Substitutions in an antibody Fv modelled against neelaredoxin

The target was neelaredoxin, from Archaea: MVEFSLKGVNEAEKPEDMTDLEKKHTPVMHIPDNIKAGEPFSVKVNTGELLKHPNELTHYITWIALYDNQYTFLGMTTLTPVASSPKVRFTITLDEPTTLRAFSFCNLHGLWQGKKEVRF

The starting Fv, with its heavy chain (HC) and light chain (LC) each numbered sequentially: VH: QVQLVQSGAEVKKPGASVKVSCKASGYTFTSGTMHWVRQAPGQGLEWMGEINLGNGETNYNEKFNTRVTMTRDTSTSTVYMELSSLRSEDTAVYYCVLDVLGEGEEYQVYWGQGTTVTVSS VL: DIQLTQSPSFLSASVGDRVTITCSASTSVLNLEWYQQKPGKAPKLLIYTINSLLSGVPSRFSGSGSGTEFTLTISSLQPEDFATYYCHQKWFDLSTFGQGTKLEIK

A model of the two together, with the target as the first chain:
């Protein structure tokens, strides 16, 4: 299992040229184009968007969480296998630009991170 | 072998509705996503929407959002696409398309044979 | 919404030629597929996730690109490759097809 680790956080080595395992596990964030300081906006997060991830009783994404660049906790959604899709939405407000960090946890392949710059 | 078998051709008048079925076999039905894609004569492919077969979540192309409904029946392994308020420009071949992970979690995509829907006055 | 524009819309080439079809997106996309459709048949997936060849697809097909610009390449055109080719993108909860490129064999 050289493509991932159960220790620490996995992340795509080359974001422009991901492996299939990285594509299945990297949480992808979608944010609006015109974000303004102090105004709420949606952060949509999907794991398995780049390449479909299993959603089975024994293999699924167990939760998705959102943090800022300093690891300030912004929210979390726990998921059940099959019944819940690994697609979540957070409504947040930021006062300053940051890099958002989305985390997803696969019960078999560990913890994975995706990053998204927020500019305004 | 995964097979998608669609219902037969339909002829409708403007203003009517059509409901196309897609029966899946050869895999675990609660896995994967079923899409509907149409192709008008001589034209390209147009994505209409999708339904998650595990939980029934739907996402529709905004163009069709008020006119399309997709449902699934897990007991018969069948997906339905209903398009209402038909217009002549809805004349097309309608395909169900399954994206699923097969054995070994390999990505697989299967297409139904297509269902011709003709809308004419 | 994301628009995919293919170029050229029509292409005529000889057996053995190297053929390139491009797909331009109106915004950056991370997931792009290529489909082949022969007359009277349902489309067939060739390439998923930009550059991954689906099992059973001949190795003469390849995909590349990133951001807004993507290509499908056939390194040595065969008689069975005449078809219409579509790019297709997925974006969170929406997907889009390009308008198609019709490839004819001389």
């Amino acid at each position: 299992m050289v493509e991932f680790s159960l220790k620490g956080v996995n992340e795509a080595e080359k974001p422009e040229d991901m492996t299939d395992l990285e594509k299945k596990h990297t949480p992808v964030m979608h944010i609006p184009d015109n974000i303004k300081a102090g105004e709420p906006f949606s952060v949509k997060v999907n794991t398995g968007e780049l390449l479909k991830h299993p959603n089975e009783l024994t293999h699924y994404i167990t939760w998705i969480a959102l943090y800022d660049n300093q690891y300030t906790f912004l929210g979390m959604t726990t998921l059940t296998p099959v019944a819940s899709s690994p697609k979540v939405r957070f409504t947040i407000t930021l006062d300053e630009p940051t890099t958002l960090r989305a985390f997803s946890f696969c019960n078999l392949h560990g913890l994975w991170q995706g990053k998204k710059e927020v500019r305004f | 072998q995964v097979q998608l078998v669609q219902s037969g051709a339909e002829v409708k008048k403007p203003g009517a509705s059509v409901k196309v079925s897609c029966k899946a076999s050869g895999y675990t039905f609660t896995s994967g996503t079923m899409h509907w894609v149409r192709q008008a004569p001589g034209q390209g492919l147009e994505w209409m929407g999708e339904i998650n077969l595990g939980n029934g979540e739907t996402n529709y192309n905004e163009k069709f959002n008020t006119r399309v409904t997709m449902t699934r029946d897990t007991s018969t392994s069948t997906v339905y696409m209903e398009l209402s308020s038909l217009r002549s420009e809805d004349t097309a071949v309608y395909y169900c398309v399954l994206d699923v992970l097969g054995e070994g979690e390999e990505y697989q995509v299967y297409w139904g044979q297509g269902t011709t829907v003709t809308v004419s006055s | 919404d994301i628009q995919l524009t293919q170029s050229p819309s029509f292409l005529s080439a000889s057996v053995g030629d190297r053929v390139t079809i491009t797909c331009s997106a109106s915004t950056s996309v991370l997931n792009l597929e290529w489909y082949q459709q022969k007359p009277g048949k349902a489309p067939k997936l060739l390439i998923y996730t930009i550059n991954s060849l689906l099992s059973g697809v001949p190795s003469r097909f390849s995909g590349s690109g990133s951001g807004t610009e993507f290509t499908l390449t056939i390194s040595s055109l065969q008689p069975e490759d005449f078809a219409t080719y579509y790019c297709h993108q997925k974006w969170f909860d929406l997907s889009t097809f390009g308008q198609g490129t019709k490839l004819e064999i001389k």

All structures and binding outcomes described here were predicted by computer, and none was measured.

The first mutant carried LC L30I, in CDR-L1, and its predicted effect was neutral. Leucine had rested against target Leu50, and isoleucine did the same. Nearby, LC Asp93 gained a salt bridge to target Lys87 and LC Phe92 shifted its contacts, while LC Asn31 stopped packing against target Leu50. These two hydrophobic side chains of equal size appeared interchangeable here, and the starting design remained the parent.

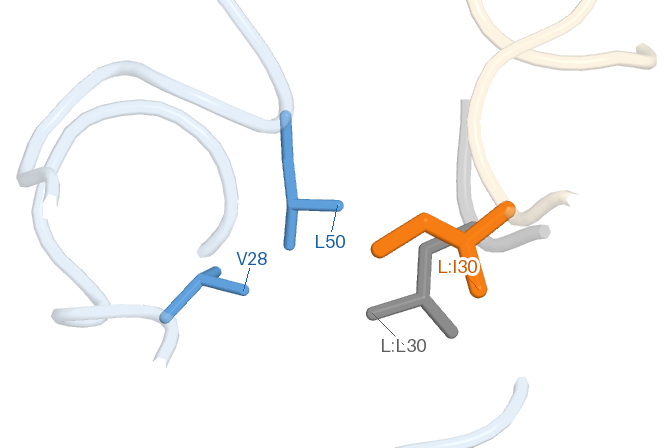
LC L30I is shown with target Val28 and Leu50, with the old side chain in gray, the new one in orange and target residues in blue. In every panel, a dashed line is a polar contact in that particular model; some don't hold up in repeat predictions, and the text doesn't count them.

LC W91Y, in CDR-L3, was computed to be favorable. Tryptophan had lain against His30, on a strand of the target. Tyrosine preserved that contact and added a hydrogen bond to the histidine, although HC Asn55 lost its bond to the backbone of target Ala83. A smaller ring with a hydroxyl may have suited this polar neighbor better than the bulky indole did. This mutant became the parent.

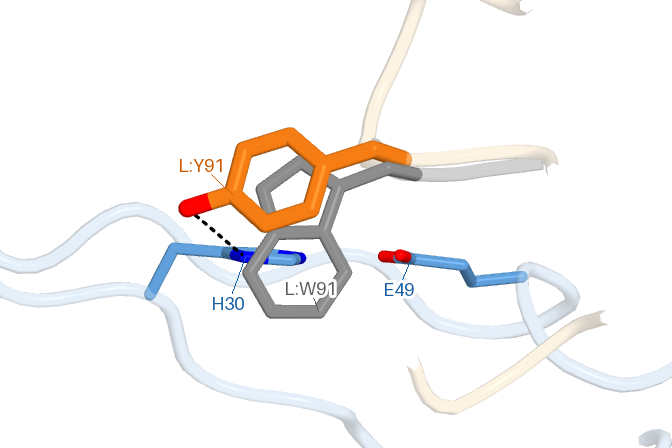
LC W91Y is shown with target His30 and Glu49.

Further along the same loop, LC F92G was combined with LC D93E, and the predicted effect was negative. The phenylalanine had covered target His30, Lys44, Asn46 and Lys87. Glycine gave up all that packing and retained only the backbone hydrogen bond to target Glu49. The longer LC Glu93 formed a salt bridge with target Lys87, which aspartate had only grazed. The likeliest reading is that an exposed charge pair could not replace a well-seated ring, though the substitutions were not tested separately. Neither was kept.

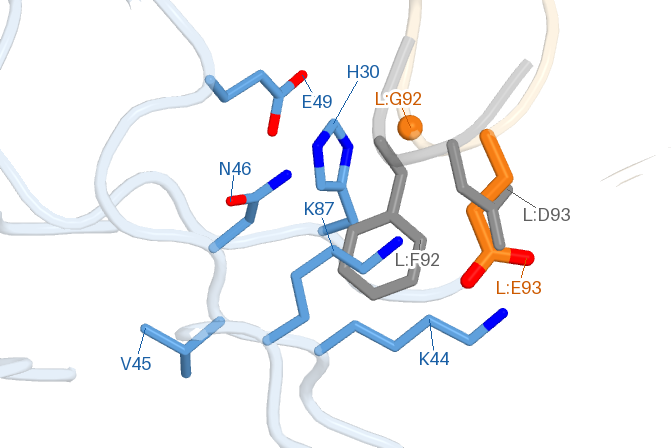
LC F92G and LC D93E are shown with target His30, Lys44, Asn46, Glu49 and Lys87.

In CDR-H2, the pairing of HC N52R with HC E57V was computed to be strongly unfavorable. In the parent, HC Asn52 had sat at the edge of target Ser85, while HC Glu57 hydrogen-bonded to that serine and formed a salt bridge with target Lys87. The mutant could not be placed reliably on the target, so there were no new contacts to read. Valine cannot make the glutamate's polar interactions, and arginine may have been unwelcome near the target's lysines. The parent was retained.

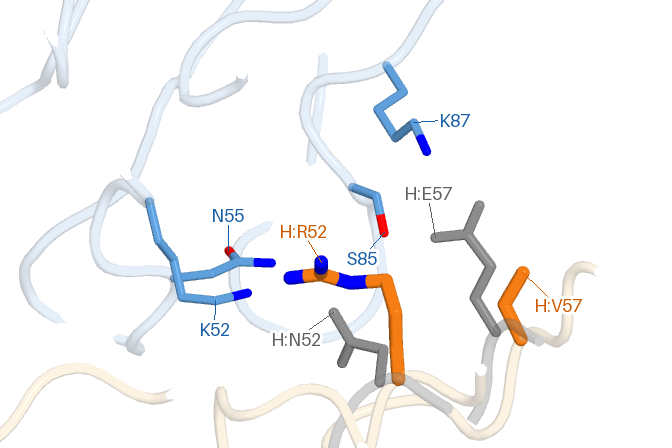
HC N52R and HC E57V are shown with target Lys52, Ser85 and Lys87.

HC V100L, in CDR-H3, came together with LC N51E, in CDR-L2, and the predicted effect was sharply negative. Both original residues had been peripheral, the valine brushing target Lys52 and the asparagine brushing target Glu16, Asp17 and Lys23. No dependable arrangement of the complex emerged. A glutamate beside acidic target residues could have been repelled, or the larger leucine could have disturbed the heavy-chain loop. Both were discarded, with the cause unresolved.

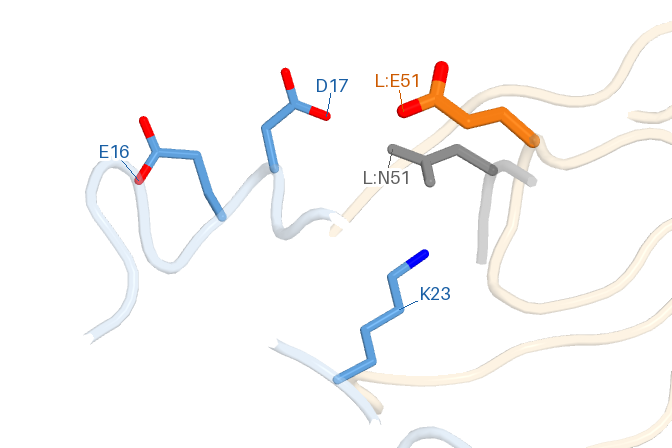
LC N51E is shown with target Glu16, Asp17 and Lys23.

The next mutant joined HC G32R, in CDR-H1, to HC E57L. It was computed to be highly unfavorable, and its position on the target was uncertain. The glycine had lain just beside target Lys52, so arginine plausibly brought both bulk and like charge to that lysine. Leucine, meanwhile, had no means of reproducing the bonds from HC Glu57 to target Ser85 and Lys87. Either could have been responsible, and the parent stayed as it was.

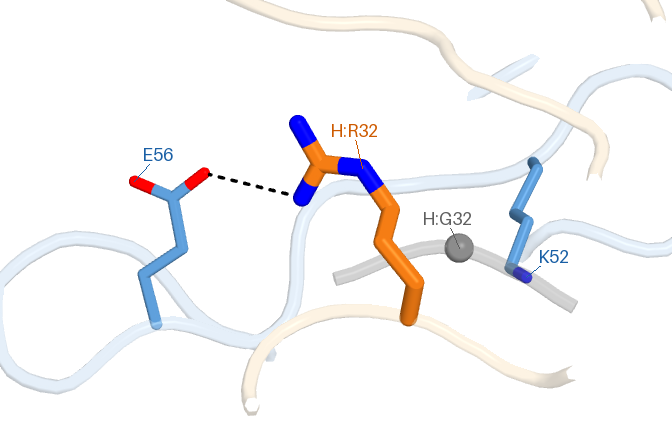
HC G32R is shown with target Lys52 and Glu56.

For the single substitution HC E105F, in CDR-H3, the predicted effect was strongly negative. Glutamate had packed against target Pro54 and hydrogen-bonded to target His59, while its backbone bonded to target Lys24. Phenylalanine kept the backbone bond and lay against both the proline and the histidine, but it could not hydrogen-bond to His59. HC Glu57 also lost its salt bridge to target Lys87. Hydrophobic contact seemed a poor replacement for the carboxylate, and the mutant was dropped.

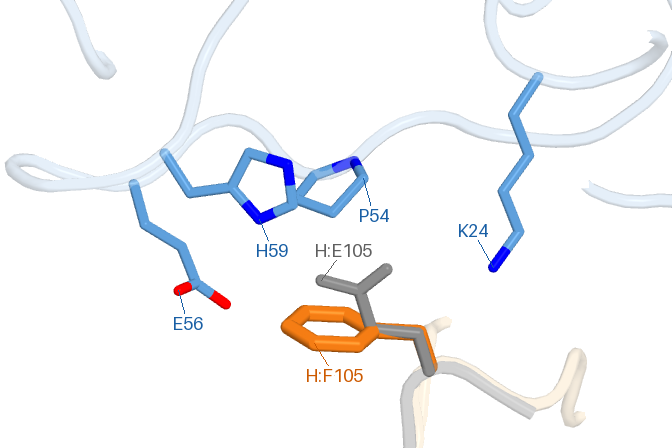
HC E105F is shown with target Lys24, Pro54 and His59.

At the same position, HC E105Q was computed to be unfavorable, though less so than phenylalanine. Glutamine has nearly the shape of glutamate but no charge. It held only the backbone bond to target Lys24, losing both the packing on Pro54 and the hydrogen bond to His59. Together, these two mutants suggested that the negative charge helped to seat this side chain, and HC Glu105 stayed.

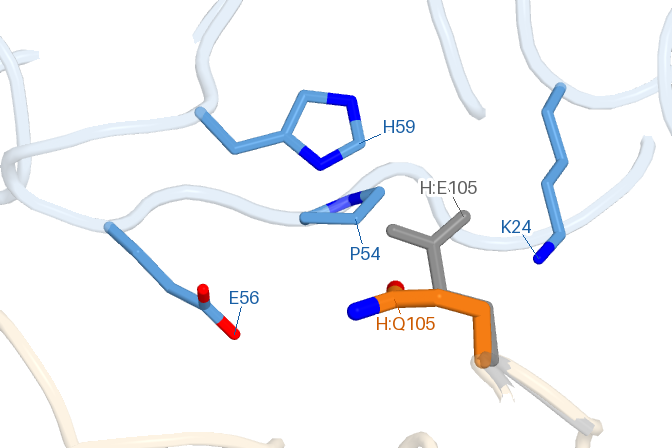
HC E105Q is shown with target Lys24, Pro54 and His59.

Back on the light chain, LC N51R with LC F92Y had a large negative predicted effect. Arginine reached the backbone of target Glu16 with a hydrogen bond, where asparagine had made only glancing contact. Tyrosine covered the same target residues as phenylalanine but lacked its backbone bond to Asn46, and HC Glu105 no longer packed against target Pro54. These modest shifts did not explain so large a decline. Neither substitution was adopted.

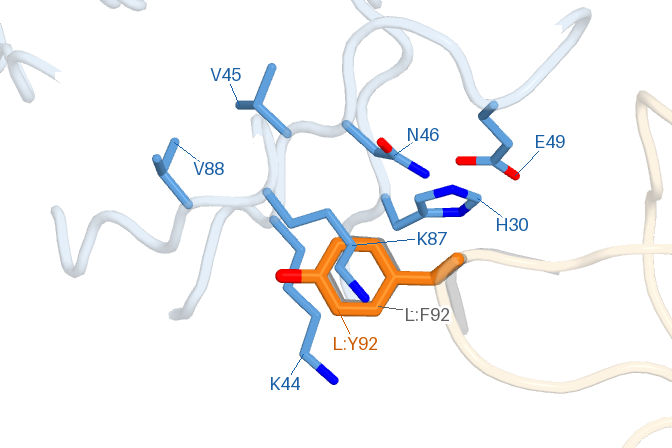
LC F92Y is shown with target His30, Lys44, Asn46, Glu49 and Lys87.

HC Y107L, in CDR-H3, together with LC F92W was computed to be favorable. Leucine packed against target Leu51 as tyrosine had, so that contact did not seem to need a ring. Tryptophan covered target His30, Lys44, Asn46 and Lys87 and extended to Val45. It kept the backbone bond to target Glu49 but not the one to Asn46, and HC Leu101 lost contact with target His53. The broader indole may have fitted the target's strands more fully, but the gain could be credited only to the pair. Both entered the parent.

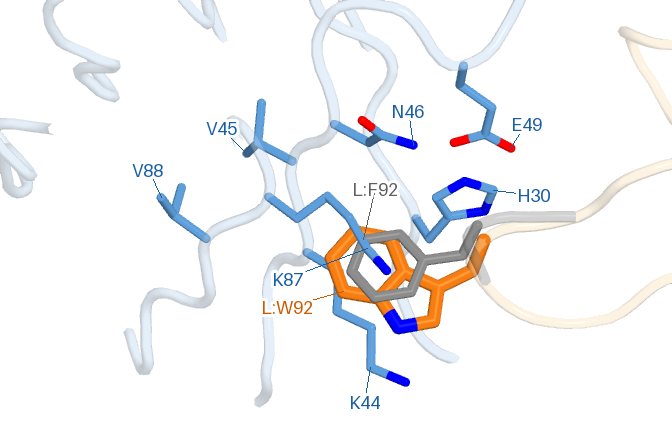
LC F92W is shown with target His30, Lys44, Val45, Asn46 and Lys87.

The predicted effect of LC T49D, in CDR-L2, was heavily negative. Threonine had packed against Lys23, on a target helix, and hydrogen-bonded to the backbone of target Leu50. Aspartate still touched the lysine and formed a salt bridge with it, but the bond to Leu50 disappeared, as did the packing of framework residue LC Tyr48 against target Asp20. Unlike a hydroxyl, a carboxylate cannot donate a hydrogen bond, and it is costly to shield from water. That may have outweighed the new charge pair. Threonine was kept.

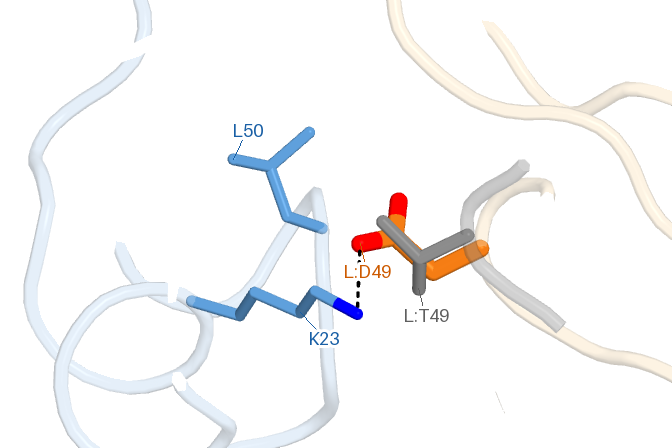
LC T49D is shown with target Lys23 and Leu50.

In CDR-H1, HC G32N plus HC T33V was computed to be unfavorable. Valine lost the threonine's hydrogen bond to target Lys52, while asparagine made one where glycine had had no stable contact. HC Ser31 also reached target Asn55. In CDR-H2, however, HC Asn55 lost its hold on target Val82, Ala83 and Ser85. Moving the lysine's partner along by one residue may have pulled the heavy chain away from that loop. The parent was unchanged.

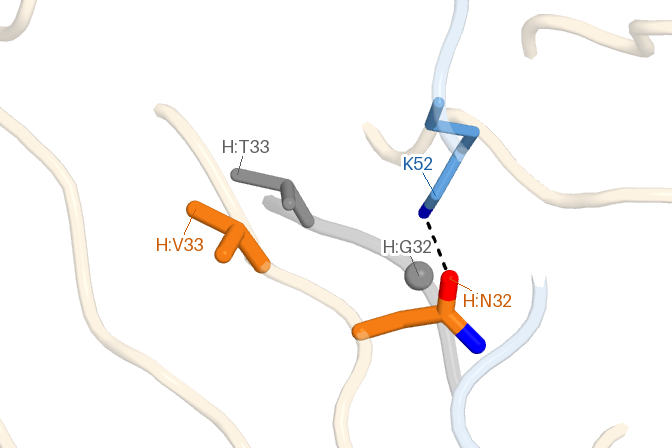
HC G32N and HC T33V are shown with target Lys52.

LC N31R, in CDR-L1, was paired with LC Y91T, and the predicted effect was positive. Arginine did what asparagine had done, bonding to the backbone of target Glu49 and packing against Leu50. Threonine only skimmed target His30 and Glu49, where tyrosine had packed against the histidine, and HC Glu105 lost a salt bridge to target Lys24. The contacts did not account for the improvement. A positive charge near target Glu49 may have helped, or less bulk beside LC Trp92, but neither idea was isolated. Both substitutions were carried forward.

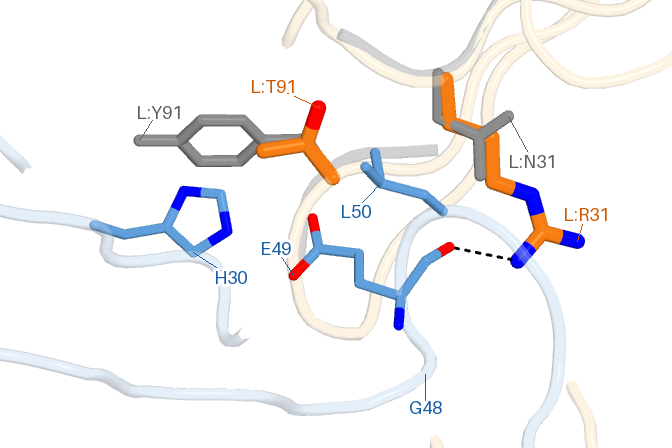
LC N31R and LC Y91T are shown with target His30, Glu49 and Leu50.

HC E57V combined with HC L107G was computed to be unfavorable. Valine gave up the bonds to target Ser85 and Lys87, and glycine gave up the packing against target Leu51. HC Leu101 moved onto Leu51 but left target Lys52 and Pro54, and HC Asp99 lost its salt bridge to Lys52. This suggested that CDR-H3 had shifted to fill the gap. The complex could still be modelled, so valine at HC 57 did not invariably prevent a defined arrangement. The parent was kept.

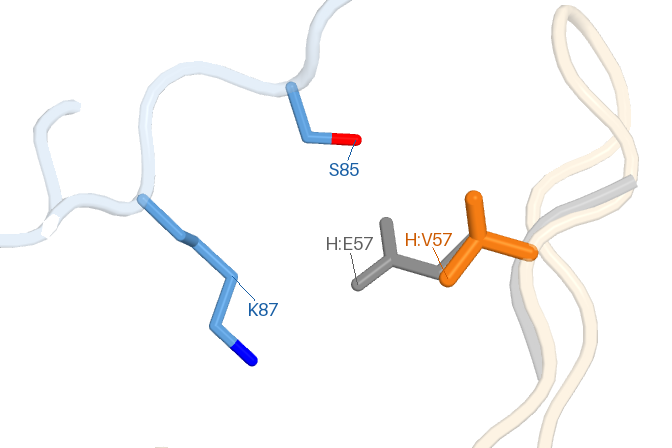
HC E57V is shown with target Ser85 and Lys87.

The best design overall was therefore the mutant that introduced LC N31R and LC Y91T. Relative to the start it carried HC Y107L, LC N31R, LC W91T and LC F92W. It was predicted to bind far better than the starting Fv, with a confidently modelled interface.

Its sequence was: VH: QVQLVQSGAEVKKPGASVKVSCKASGYTFTSGTMHWVRQAPGQGLEWMGEINLGNGETNYNEKFNTRVTMTRDTSTSTVYMELSSLRSEDTAVYYCVLDVLGEGEELQVYWGQGTTVTVSS VL: DIQLTQSPSFLSASVGDRVTITCSASTSVLRLEWYQQKPGKAPKLLIYTINSLLSGVPSRFSGSGSGTEFTLTISSLQPEDFATYYCHQKTWDLSTFGQGTKLEIK

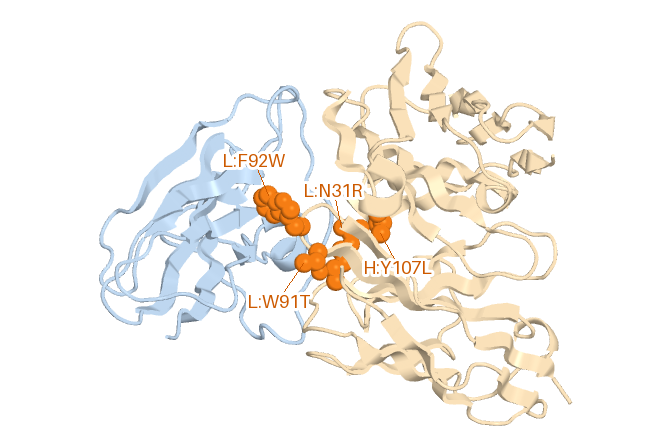
The whole final complex is shown with the target in pale blue, the binder in pale orange and the side chains that differ from the start as orange spheres.

For this target, the predictions favored close engagement of the loop from Glu49 to Pro54. Its leucines were met by hydrophobic side chains at LC 30, LC 48 and HC 107, its backbone by LC Arg31 and LC Thr49, and its Lys52 by HC Thr33, Asp99 and Leu101. On the neighboring strands, they favored a broad aromatic at LC 92, with tryptophan in the best design, while LC 91 could be small. They also favored glutamate at HC 105 for target His59, and polar HC Asn55 and Glu57 for the stretch from target Val82 to Lys87.

The clearest things to avoid, according to the predictions, were removing the charge at HC 105 and placing aspartate at LC 49. More tentatively, because they came only in pairs, the predictions disfavored glycine at LC 92 or HC 107, hydrophobic residues at HC 33 or HC 57, arginine at HC 32 or HC 52, and either charge at LC 51. A new salt bridge did not make a better predicted binder when it came at the expense of existing packing or hydrogen bonds.